The target is an Lrp/AsnC family transcriptional regulator from Bacteroidales: MDKTDKIILNALQKDAKQNMKVLADELNLSKSPLYDRVKRLESDGYISHYAAIVNKDKIGKPLVVFCRLALLVHEHENYARFVNEIVQLEEVVECYSIGGEYELLIKIVLEDLDAYDKFRFEKLTRINGIAKINSSITIRELKNTTYIKL

The starting binder is a nanobody, numbered sequentially along its chain rather than by an antibody scheme: QVQLVESGGGLVQAGGSLRLSCAASGRTFDIALVGWFRQAPGKEREIVGAINLRRPEIYYADSVRGRVTISRDYAQNTVYLQMNSLKPEDTAVYYCAARTVPPVLSRWEAEKADYWGQGTQVTVSS

Predicted complex (target, then binder):
């Protein structure tokens, strides 16, 4: 990935629907070489996907909760089952394997605290093998970006 | 390492249906994308469709759109290709493939796959 590709990736991360002719001119490229570079970045997986980002408040799901989940010691051989049950929950939008006391870190998007309480009681605690749930309820979103400057 | 094993191929009458399976084993959390490819005699391998294992994203090639469905069984680590309204032109060896770094799905090129299955023959008689 060369310097021109990095500039393209920075620009597309800010606005993937921007005028590509303008971007090409800024890079001293014609439109065809710019398009060829973007196609390669897409096929090589430097660009993984394009998606709209919703306003969580406007869709009625403003609550974000981060949970760390620990698996019971004798249930570690069932790690794959545990992960599969967690990732199928629609409320869970991110799931990471982590080191230390906990096996998973998940990000949950919900309507409100009542919905979180129901989700925890009706879904999380029904998953066999959970030893501990450590929840961090967000108060205010101060920064949330997908932009990674190259 | 990841191993992929296709099954479900065979002989079917035109207009019939068939479900192919791609069972994954080994370090399966390393793969992010599973795709189906096919190769008819004397033709190049072509994408049929693909599913992202980490996001709700599925792609179907134009040649099969409306006739195929890709789905997933989390418990069995298996991806399915359901093919309906089969035609003699669908006769090919069908391969599943996996990739650890997911591209834009419509841009997936066969030579970029990290793992391949052995293939399963589908024959559609008229």
């Amino acid at each position: 990935m060369d310097k021109t590709d990095k500039i393209i990736l920075n620009a597309l991360q800010k606005d993937a629907k921007q005028n590509m002719k303008v971007l090409a001119d800024e890079l001293n490229l014609s439109k065809s070489p710019l398009y060829d570079r973007v196609k390669r970045l897409e096929s090589d997986g430097y660009i993984s996907h394009y998606a709209a980002i919703v306003n969580k408040d406007k869709i009625g799901k403003p609550l974000v909760v981060f949970c760390r989940l620990a698996l019971l010691v004798h249930e570690h051989e069932n790690y794959a089952r545990f992960v599969n049950e967690i990732v199928q929950l629609e409320e869970v939008v991110e799931c990471y394997s982590i080191g230390g006391e906990y096996e998973l870190l998940i990000k949950i998007v919900l309507e409100d605290l009542d919905a979180y309480d129901k989700f925890r009681f009706e879904k999380l605690t029904r998953i066999n093998g959970i030893a501990k749930i450590n929840s961090s309820i967000t108060i205010r979103e101060l920064k949330n970006t997908t932009y990674i400057k190259l | 390492q990841v191993q992929l094993v296709e099954s479900g191929g065979g002989l079917v009458q035109a207009g019939g249906s068939l479900r192919l399976s791609c069972a994954a084993s080994g370090r399966t959390f390393d793969i992010a994308l599973v795709g189906w490819f096919r190769q008819a005699p004397g033709k190049e391998r072509e994408i049929v469709g693909a599913i992202n294992l980490r996001r709700p994203e599925i792609y179907y090639a134009d040649s099969v759109r409306g006739r195929v469905t890709i789905s997933r069984d989390y418990a069995q680590n298996t991806v399915y290709l359901q093919m309906n309204s089969l035609k003699p032109e669908d006769t090919a060896v069908y391969y599943c493939a996996a990739r650890t770094v997911p591209p834009v799905l419509s841009r997936w090129e066969a030579e970029k796959a990290d793992y391949w299955g052995q293939g399963t023959q589908v024959t559609v008689s008229s």

The site has two parts. One is a target helix bearing Lys39, Glu42, Ser43 and Asp44, which runs into a loop from Gly45 to Tyr50. The binder's CDR3 lies along it, with Arg107 and Lys112 forming salt bridges to target Glu42 and Asp44, while Arg55 of CDR2 meets target His49. The other is a helical stretch of the target from Tyr79 to Gln88, touched by Phe29 of CDR1 and Tyr74 of the framework.

All structures here are computed, and each gain or loss in binding is a model's estimate, not a measurement. Every step changes the best binder so far, called the parent.

The first step changes Glu57 to Thr and Arg107 to Pro, and predicted affinity decreases sharply. In the parent, Glu57 only grazes target His49, whereas Arg107 lies against target Lys39, Glu42 and Ser43. Proline cannot form the salt bridge and restricts the backbone, a likely cause of the loss, but the variant cannot be placed reliably on the target.

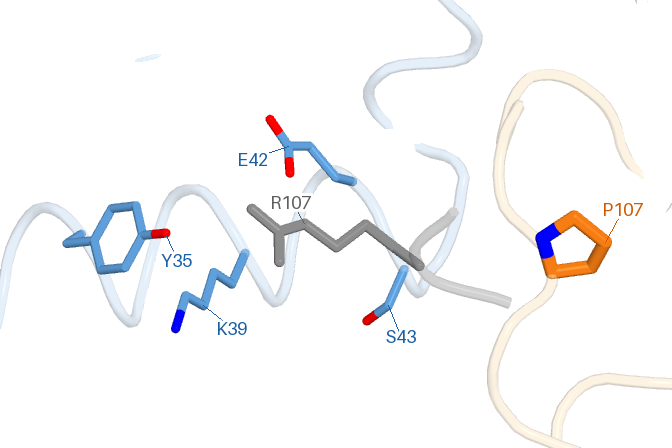
Arg107 to Pro, overlaid on the parent's pose, with the old side chain gray, the new one orange, and target Tyr35, Lys39, Glu42 and Ser43 blue. Dashes in these pictures mark polar contacts in a single prediction; only those that persist from model to model count as bonds in the text.

Changing Phe29 to Leu and Leu33 to Ala brings a predicted gain, and this variant becomes the parent. Phe29 touches target Tyr79, Ala80 and Val83, and the smaller, still nonpolar leucine stays against Tyr79 and Ala80. Position 33 has no lasting target contact in either form. Elsewhere, binder Arg107 and Glu109 gain hydrogen bonds to target Ser43, so the benefit may be partly indirect and could come from either change.

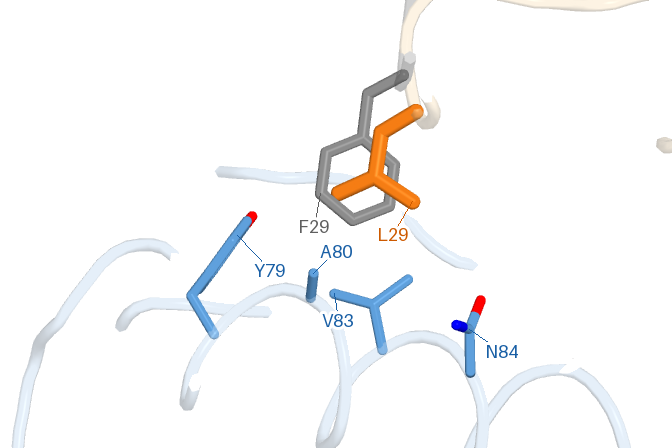
Phe29 to Leu, beside target Tyr79, Ala80, Val83 and Asn84.

Pro102 to Arg with Pro103 to Lys gives a large predicted loss. Pro102 skims the target loop and Pro103 rests on target Ser43; with both replaced, no dependable binding arrangement emerges. The prolines may matter mainly because their rigid rings hold CDR3 in shape.

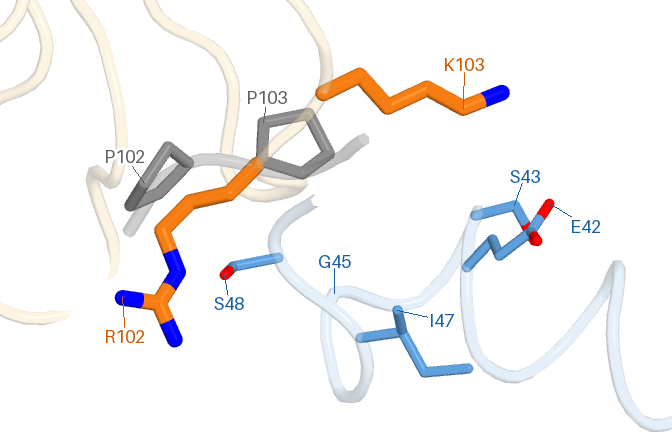
Pro102 to Arg and Pro103 to Lys, with target Glu42, Ser43, Gly45, Ile47 and Ser48.

The next step changes Leu29 to Phe and Val104 to Ile, and predicted affinity decreases. Phe29 regains target Val83. Ile104 keeps valine's backbone hydrogen bond to target Glu42 and its packing against Glu42, Ile47 and Tyr50, and also reaches His49. The larger side chains thus touch more of the target without benefit, and the contacts do not show which is responsible.

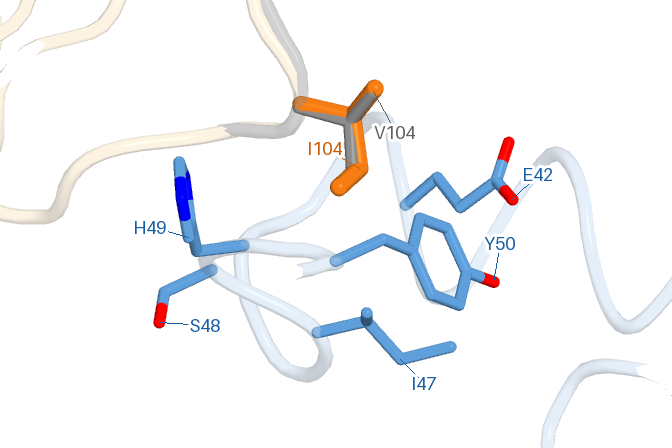
Val104 to Ile, among target Glu42, Ile47, Ser48, His49 and Tyr50.

With Arg55 to Gln, predicted affinity increases, and the change is carried forward. Arginine both touches target His49 and hydrogen bonds to it, while glutamine keeps only the packing. A shorter, neutral side chain may be easier to accommodate here, though the contacts alone do not explain the gain.

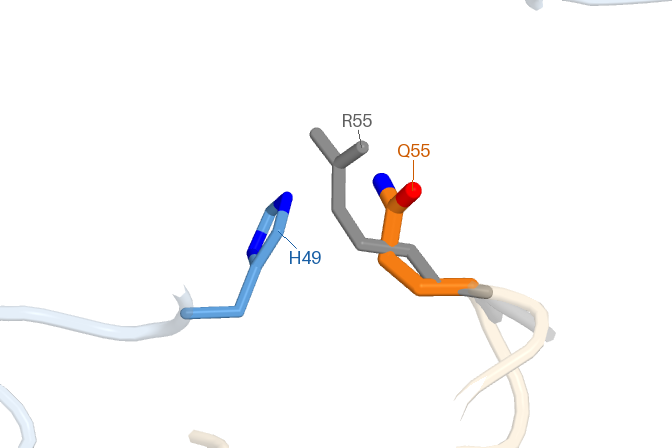
Arg55 to Gln, beside target His49.

Thr28 to Val and Asn52 to Asp together produce a predicted loss. Neither position holds a steady contact with the target before or after. An indirect effect of the lost hydroxyl or the added negative charge is possible.

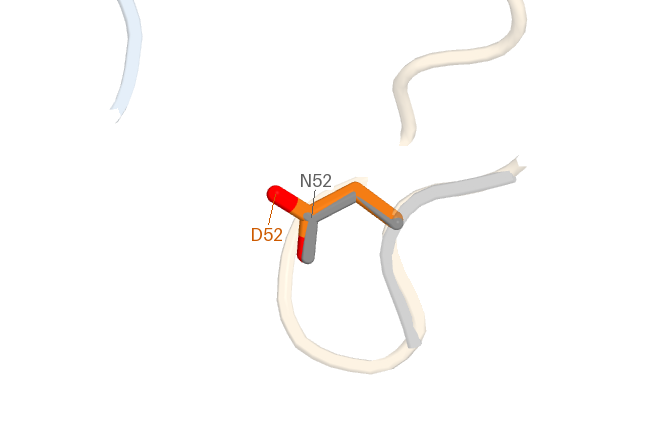
Asn52 to Asp, with no target residue near enough to draw.

A change of Arg99 to Lys decreases predicted affinity. Arginine hydrogen bonds to the backbone of target Ser43 and Asp44, at the end of the helix, whereas lysine finds no stable partner. Binder Val101 also leaves target Gly45, and binder Arg107 and Glu109 lose their hydrogen bonds to target Ser43. Since the charge is unchanged, the position appears to need the reach and multiple hydrogen bond donors of arginine's guanidinium group.

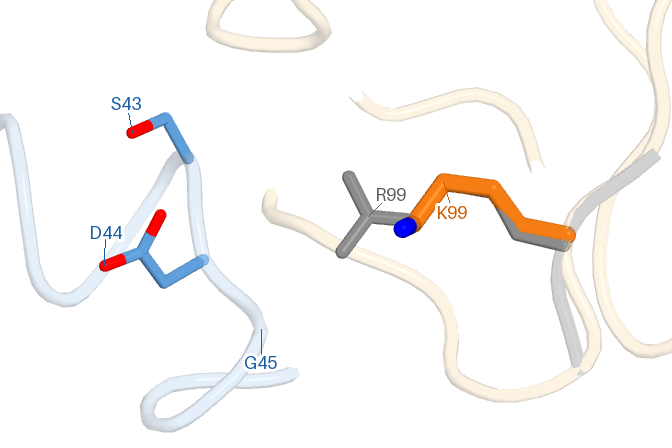
Arg99 to Lys, with target Ser43, Asp44 and Gly45.

Thr28 to Val on its own leaves predicted affinity about the same, and the parent is kept. Neither side chain engages the target. This points to Asp52, alone or in combination, as the source of the earlier paired loss.

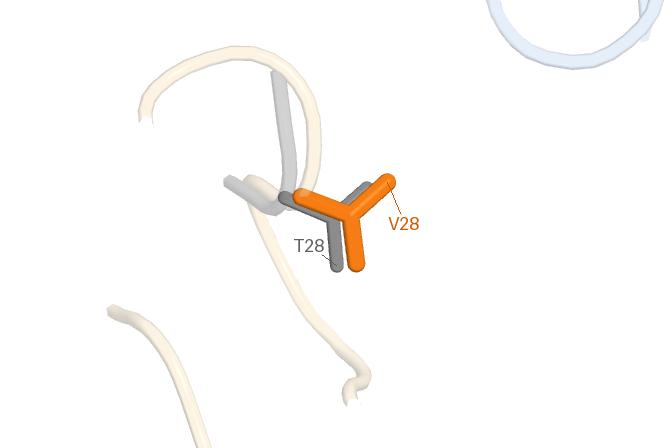
Thr28 to Val, with no target residue close enough to show.

Combining Val104 to Ile with Arg107 to Met causes a large predicted loss. Ile104 again reaches target His49, but lacks the backbone hydrogen bonds that valine now makes with target Glu42 and Ser48. Methionine covers the same target residues as arginine, without the salt bridge to Glu42 or the backbone hydrogen bond to Ser43. Nonpolar contact seems a poor substitute for these polar links.

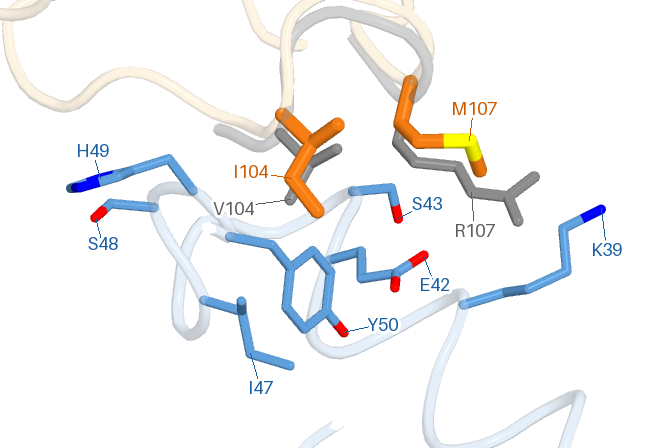
Val104 to Ile and Arg107 to Met, with target Lys39, Glu42, Ser43 and Ile47 through Tyr50.

After Arg107 to Lys and Glu109 to Leu, predicted affinity decreases. Lysine preserves the salt bridge to target Glu42 but no longer packs against Lys39 or Ser43. Leucine touches target Ser43 without glutamate's hydrogen bond, and binder Pro103 slips off the same serine. The salt bridge alone apparently cannot hold this network together.

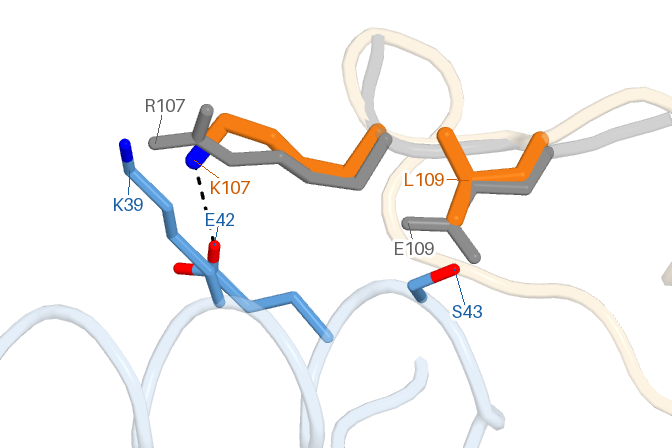
Arg107 to Lys and Glu109 to Leu, with target Lys39, Glu42 and Ser43.

Leu53 to Phe makes no appreciable difference to predicted affinity and is not adopted. This CDR2 position has no persistent target contact with either residue, which may be why the ring is tolerated.

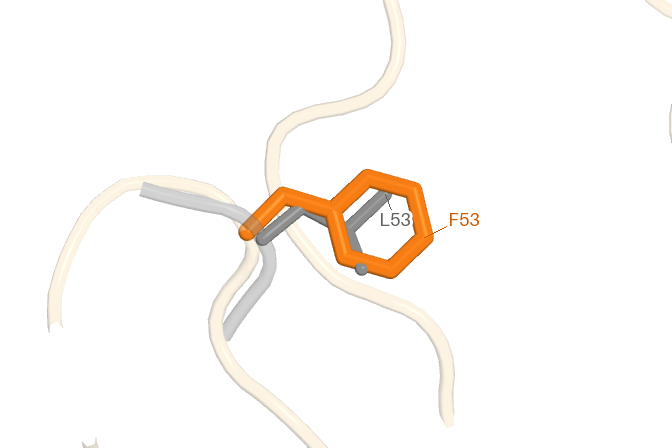
Leu53 to Phe, with no target residue within drawing range.

The step changing Arg99 to Thr and Glu109 to Asn ends in a predicted loss. Threonine makes none of arginine's bonds to the target backbone, and asparagine only brushes target Ser43, where glutamate forms a hydrogen bond. Binder Lys112 gains contact with target Asp44, but binder Val101 leaves target Gly45. The same separation with lysine at 99 suggests that Arg99 helps seat the neighbouring part of CDR3.

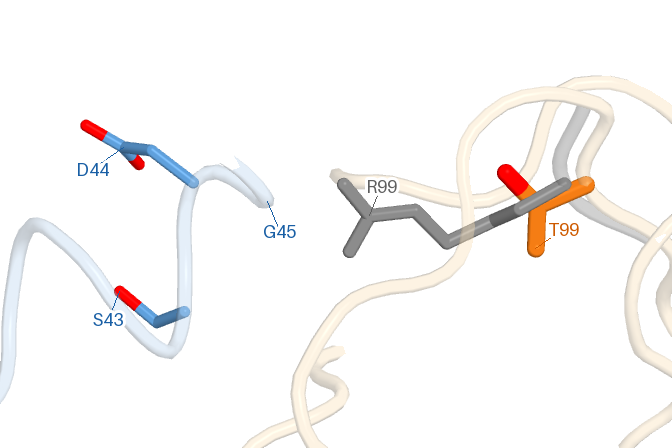
Arg99 to Thr, with target Ser43, Asp44 and Gly45.

With Arg107 to Leu and Glu109 to Leu, predicted affinity decreases steeply. The variant has no reliable modelled position on the target. Leucines can supply neither the salt bridge to target Glu42 nor a side-chain hydrogen bond to Ser43, and are probably ill suited to so polar a surface.

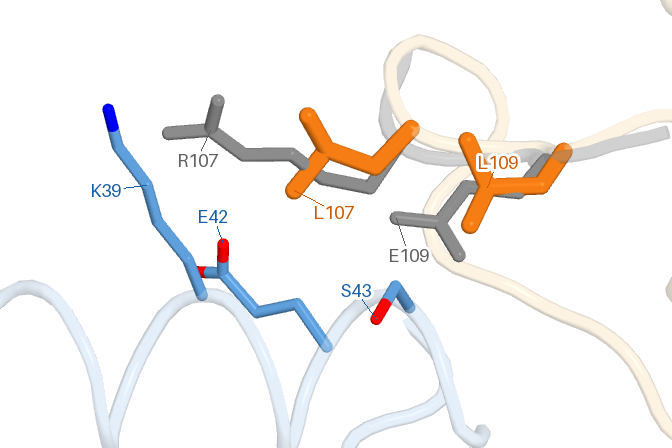
Arg107 to Leu and Glu109 to Leu, with target Lys39, Glu42 and Ser43.

Val34 to Ile with Trp108 to Phe yields a predicted gain, and both changes enter the parent. Neither position is in steady contact with the target, before or after. Target Ser43, however, exchanges partners: it loses hydrogen bonds with binder Arg107 and Glu109, and gains a hydrogen bond and packing with binder Lys112. One or both changes may adjust how CDR3 sits against the body of the nanobody.

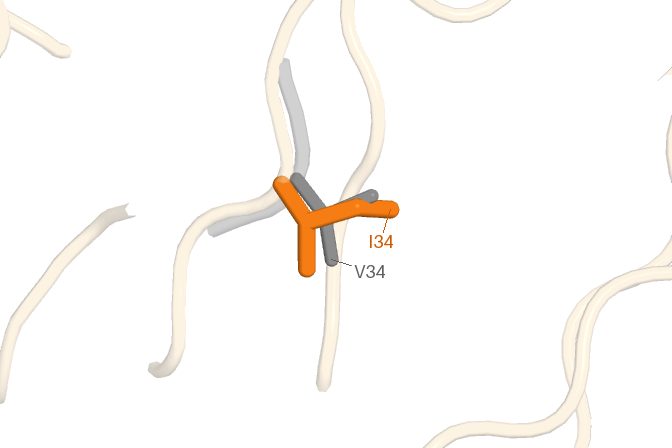
Val34 to Ile, with no target residue near enough to draw.

Changing Val104 to Glu brings a large predicted loss. Valine nestles among target Glu42, Ile47 and Tyr50, whereas the glutamate variant yields no trustworthy complex. A carboxylate here would presumably shed water beside nonpolar groups while facing the like charge of target Glu42.

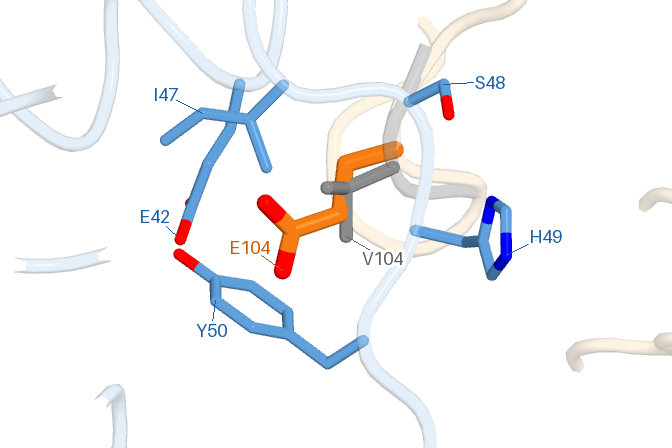
Val104 to Glu, overlaid on the parent's pose, with target Glu42 and Ile47 through Tyr50.

Arg99 to Thr together with Val104 to His greatly decreases predicted affinity. Thr99 again misses the target backbone. Histidine touches only target Glu42, giving up valine's backbone bonds and its contacts with Ile47 and Tyr50, and binder Val101 and Pro103 lose their packing too. The bulkier, polar ring probably fits poorly, compounding the removal of Arg99.

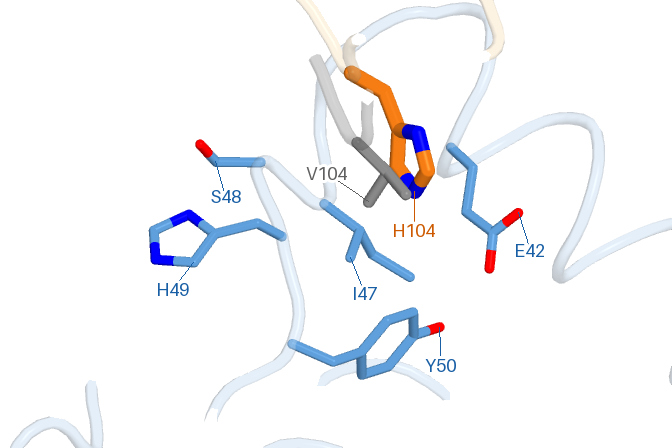
Val104 to His, with target Glu42 and Ile47 through Tyr50.

For Asn52 to Arg and Arg107 to Ile, the result is a large predicted loss. Where asparagine scarcely meets target Ser48, Arg52 hydrogen bonds to it and lies against His49, although binder Gln55 loses its contact with that histidine. Ile107 still touches target Glu42 and Ser43, but forfeits the salt bridge, the contact with Lys39 and a hydrogen bond that arginine makes to target Tyr35 in this parent. The new CDR2 bonds do not appear to compensate.

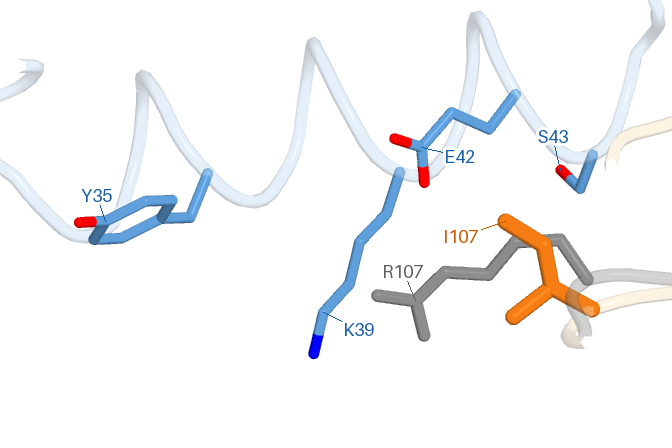
Arg107 to Ile, with target Tyr35, Lys39, Glu42 and Ser43.

With Leu29 to Thr and Pro102 to Val, predicted affinity decreases sharply. Leucine, which in this parent rests on target Tyr79, Ala80 and Val83, gives way to a small polar residue with no lasting hold on them. Val102 meets target Ser48 more closely than proline does, but binder Val101 loses target Gly45. Lost nonpolar packing and a looser CDR3 may both contribute.

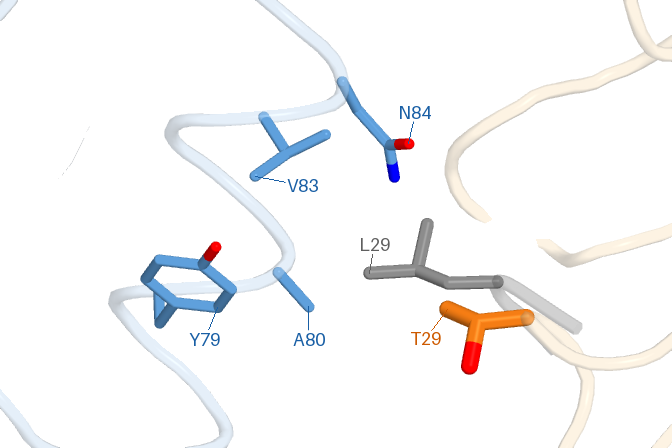
Leu29 to Thr, beside target Tyr79, Ala80, Val83 and Asn84.

The best design carries Phe29 to Leu, Leu33 to Ala, Val34 to Ile, Arg55 to Gln and Trp108 to Phe. Its interface is modelled with confidence, and its predicted affinity is far above that of the starting binder.

Its sequence is: QVQLVESGGGLVQAGGSLRLSCAASGRTLDIAAIGWFRQAPGKEREIVGAINLRQPEIYYADSVRGRVTISRDYAQNTVYLQMNSLKPEDTAVYYCAARTVPPVLSRFEAEKADYWGQGTQVTVSS

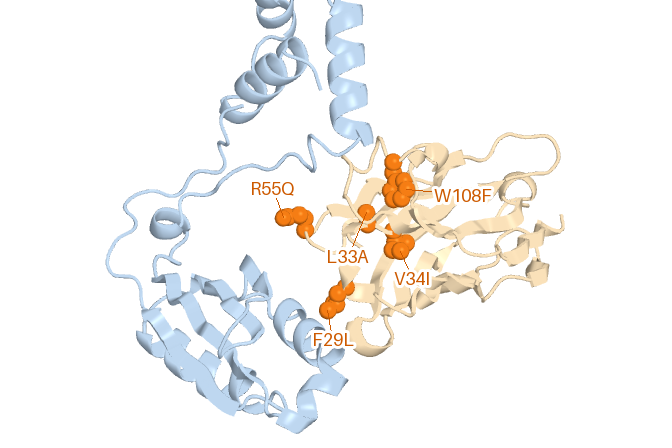
The final complex, with the target pale blue, the binder pale orange and the side chains that differ from the start as orange spheres.

The predictions favor a binder whose CDR3 matches the polar end of the target helix and the loop beyond it. Arginine at 99 bonds to the backbone of target Ser43 and Asp44, and even lysine does not replace it. Arginine at 107 pairs with target Glu42; every variant lacking it shows a predicted loss, though each carries a second change. At 104, a compact nonpolar valine fits against target Ile47 and Tyr50 while its backbone bonds to Glu42 and Ser48. Binder Val101, Pro103, Glu109 and Lys112 complete this surface. Beyond CDR3, the favored design places neutral glutamine at 55 against target His49, and nonpolar leucine at 29, along with Tyr74, on the other helical stretch. The roles of binder Tyr74, Val101 and Lys112 rest on modelled contacts alone.

The predictions disfavor charge or extra bulk at 104, nonpolar residues at 107 and, less certainly, replacement of the prolines at 102 and 103 or an aspartate at 52. Added contacts are no guarantee of improvement. The predicted gains come from leaving the contacting residues of CDR3 intact and adjusting the side chains around them, including some that make no steady contact with the target.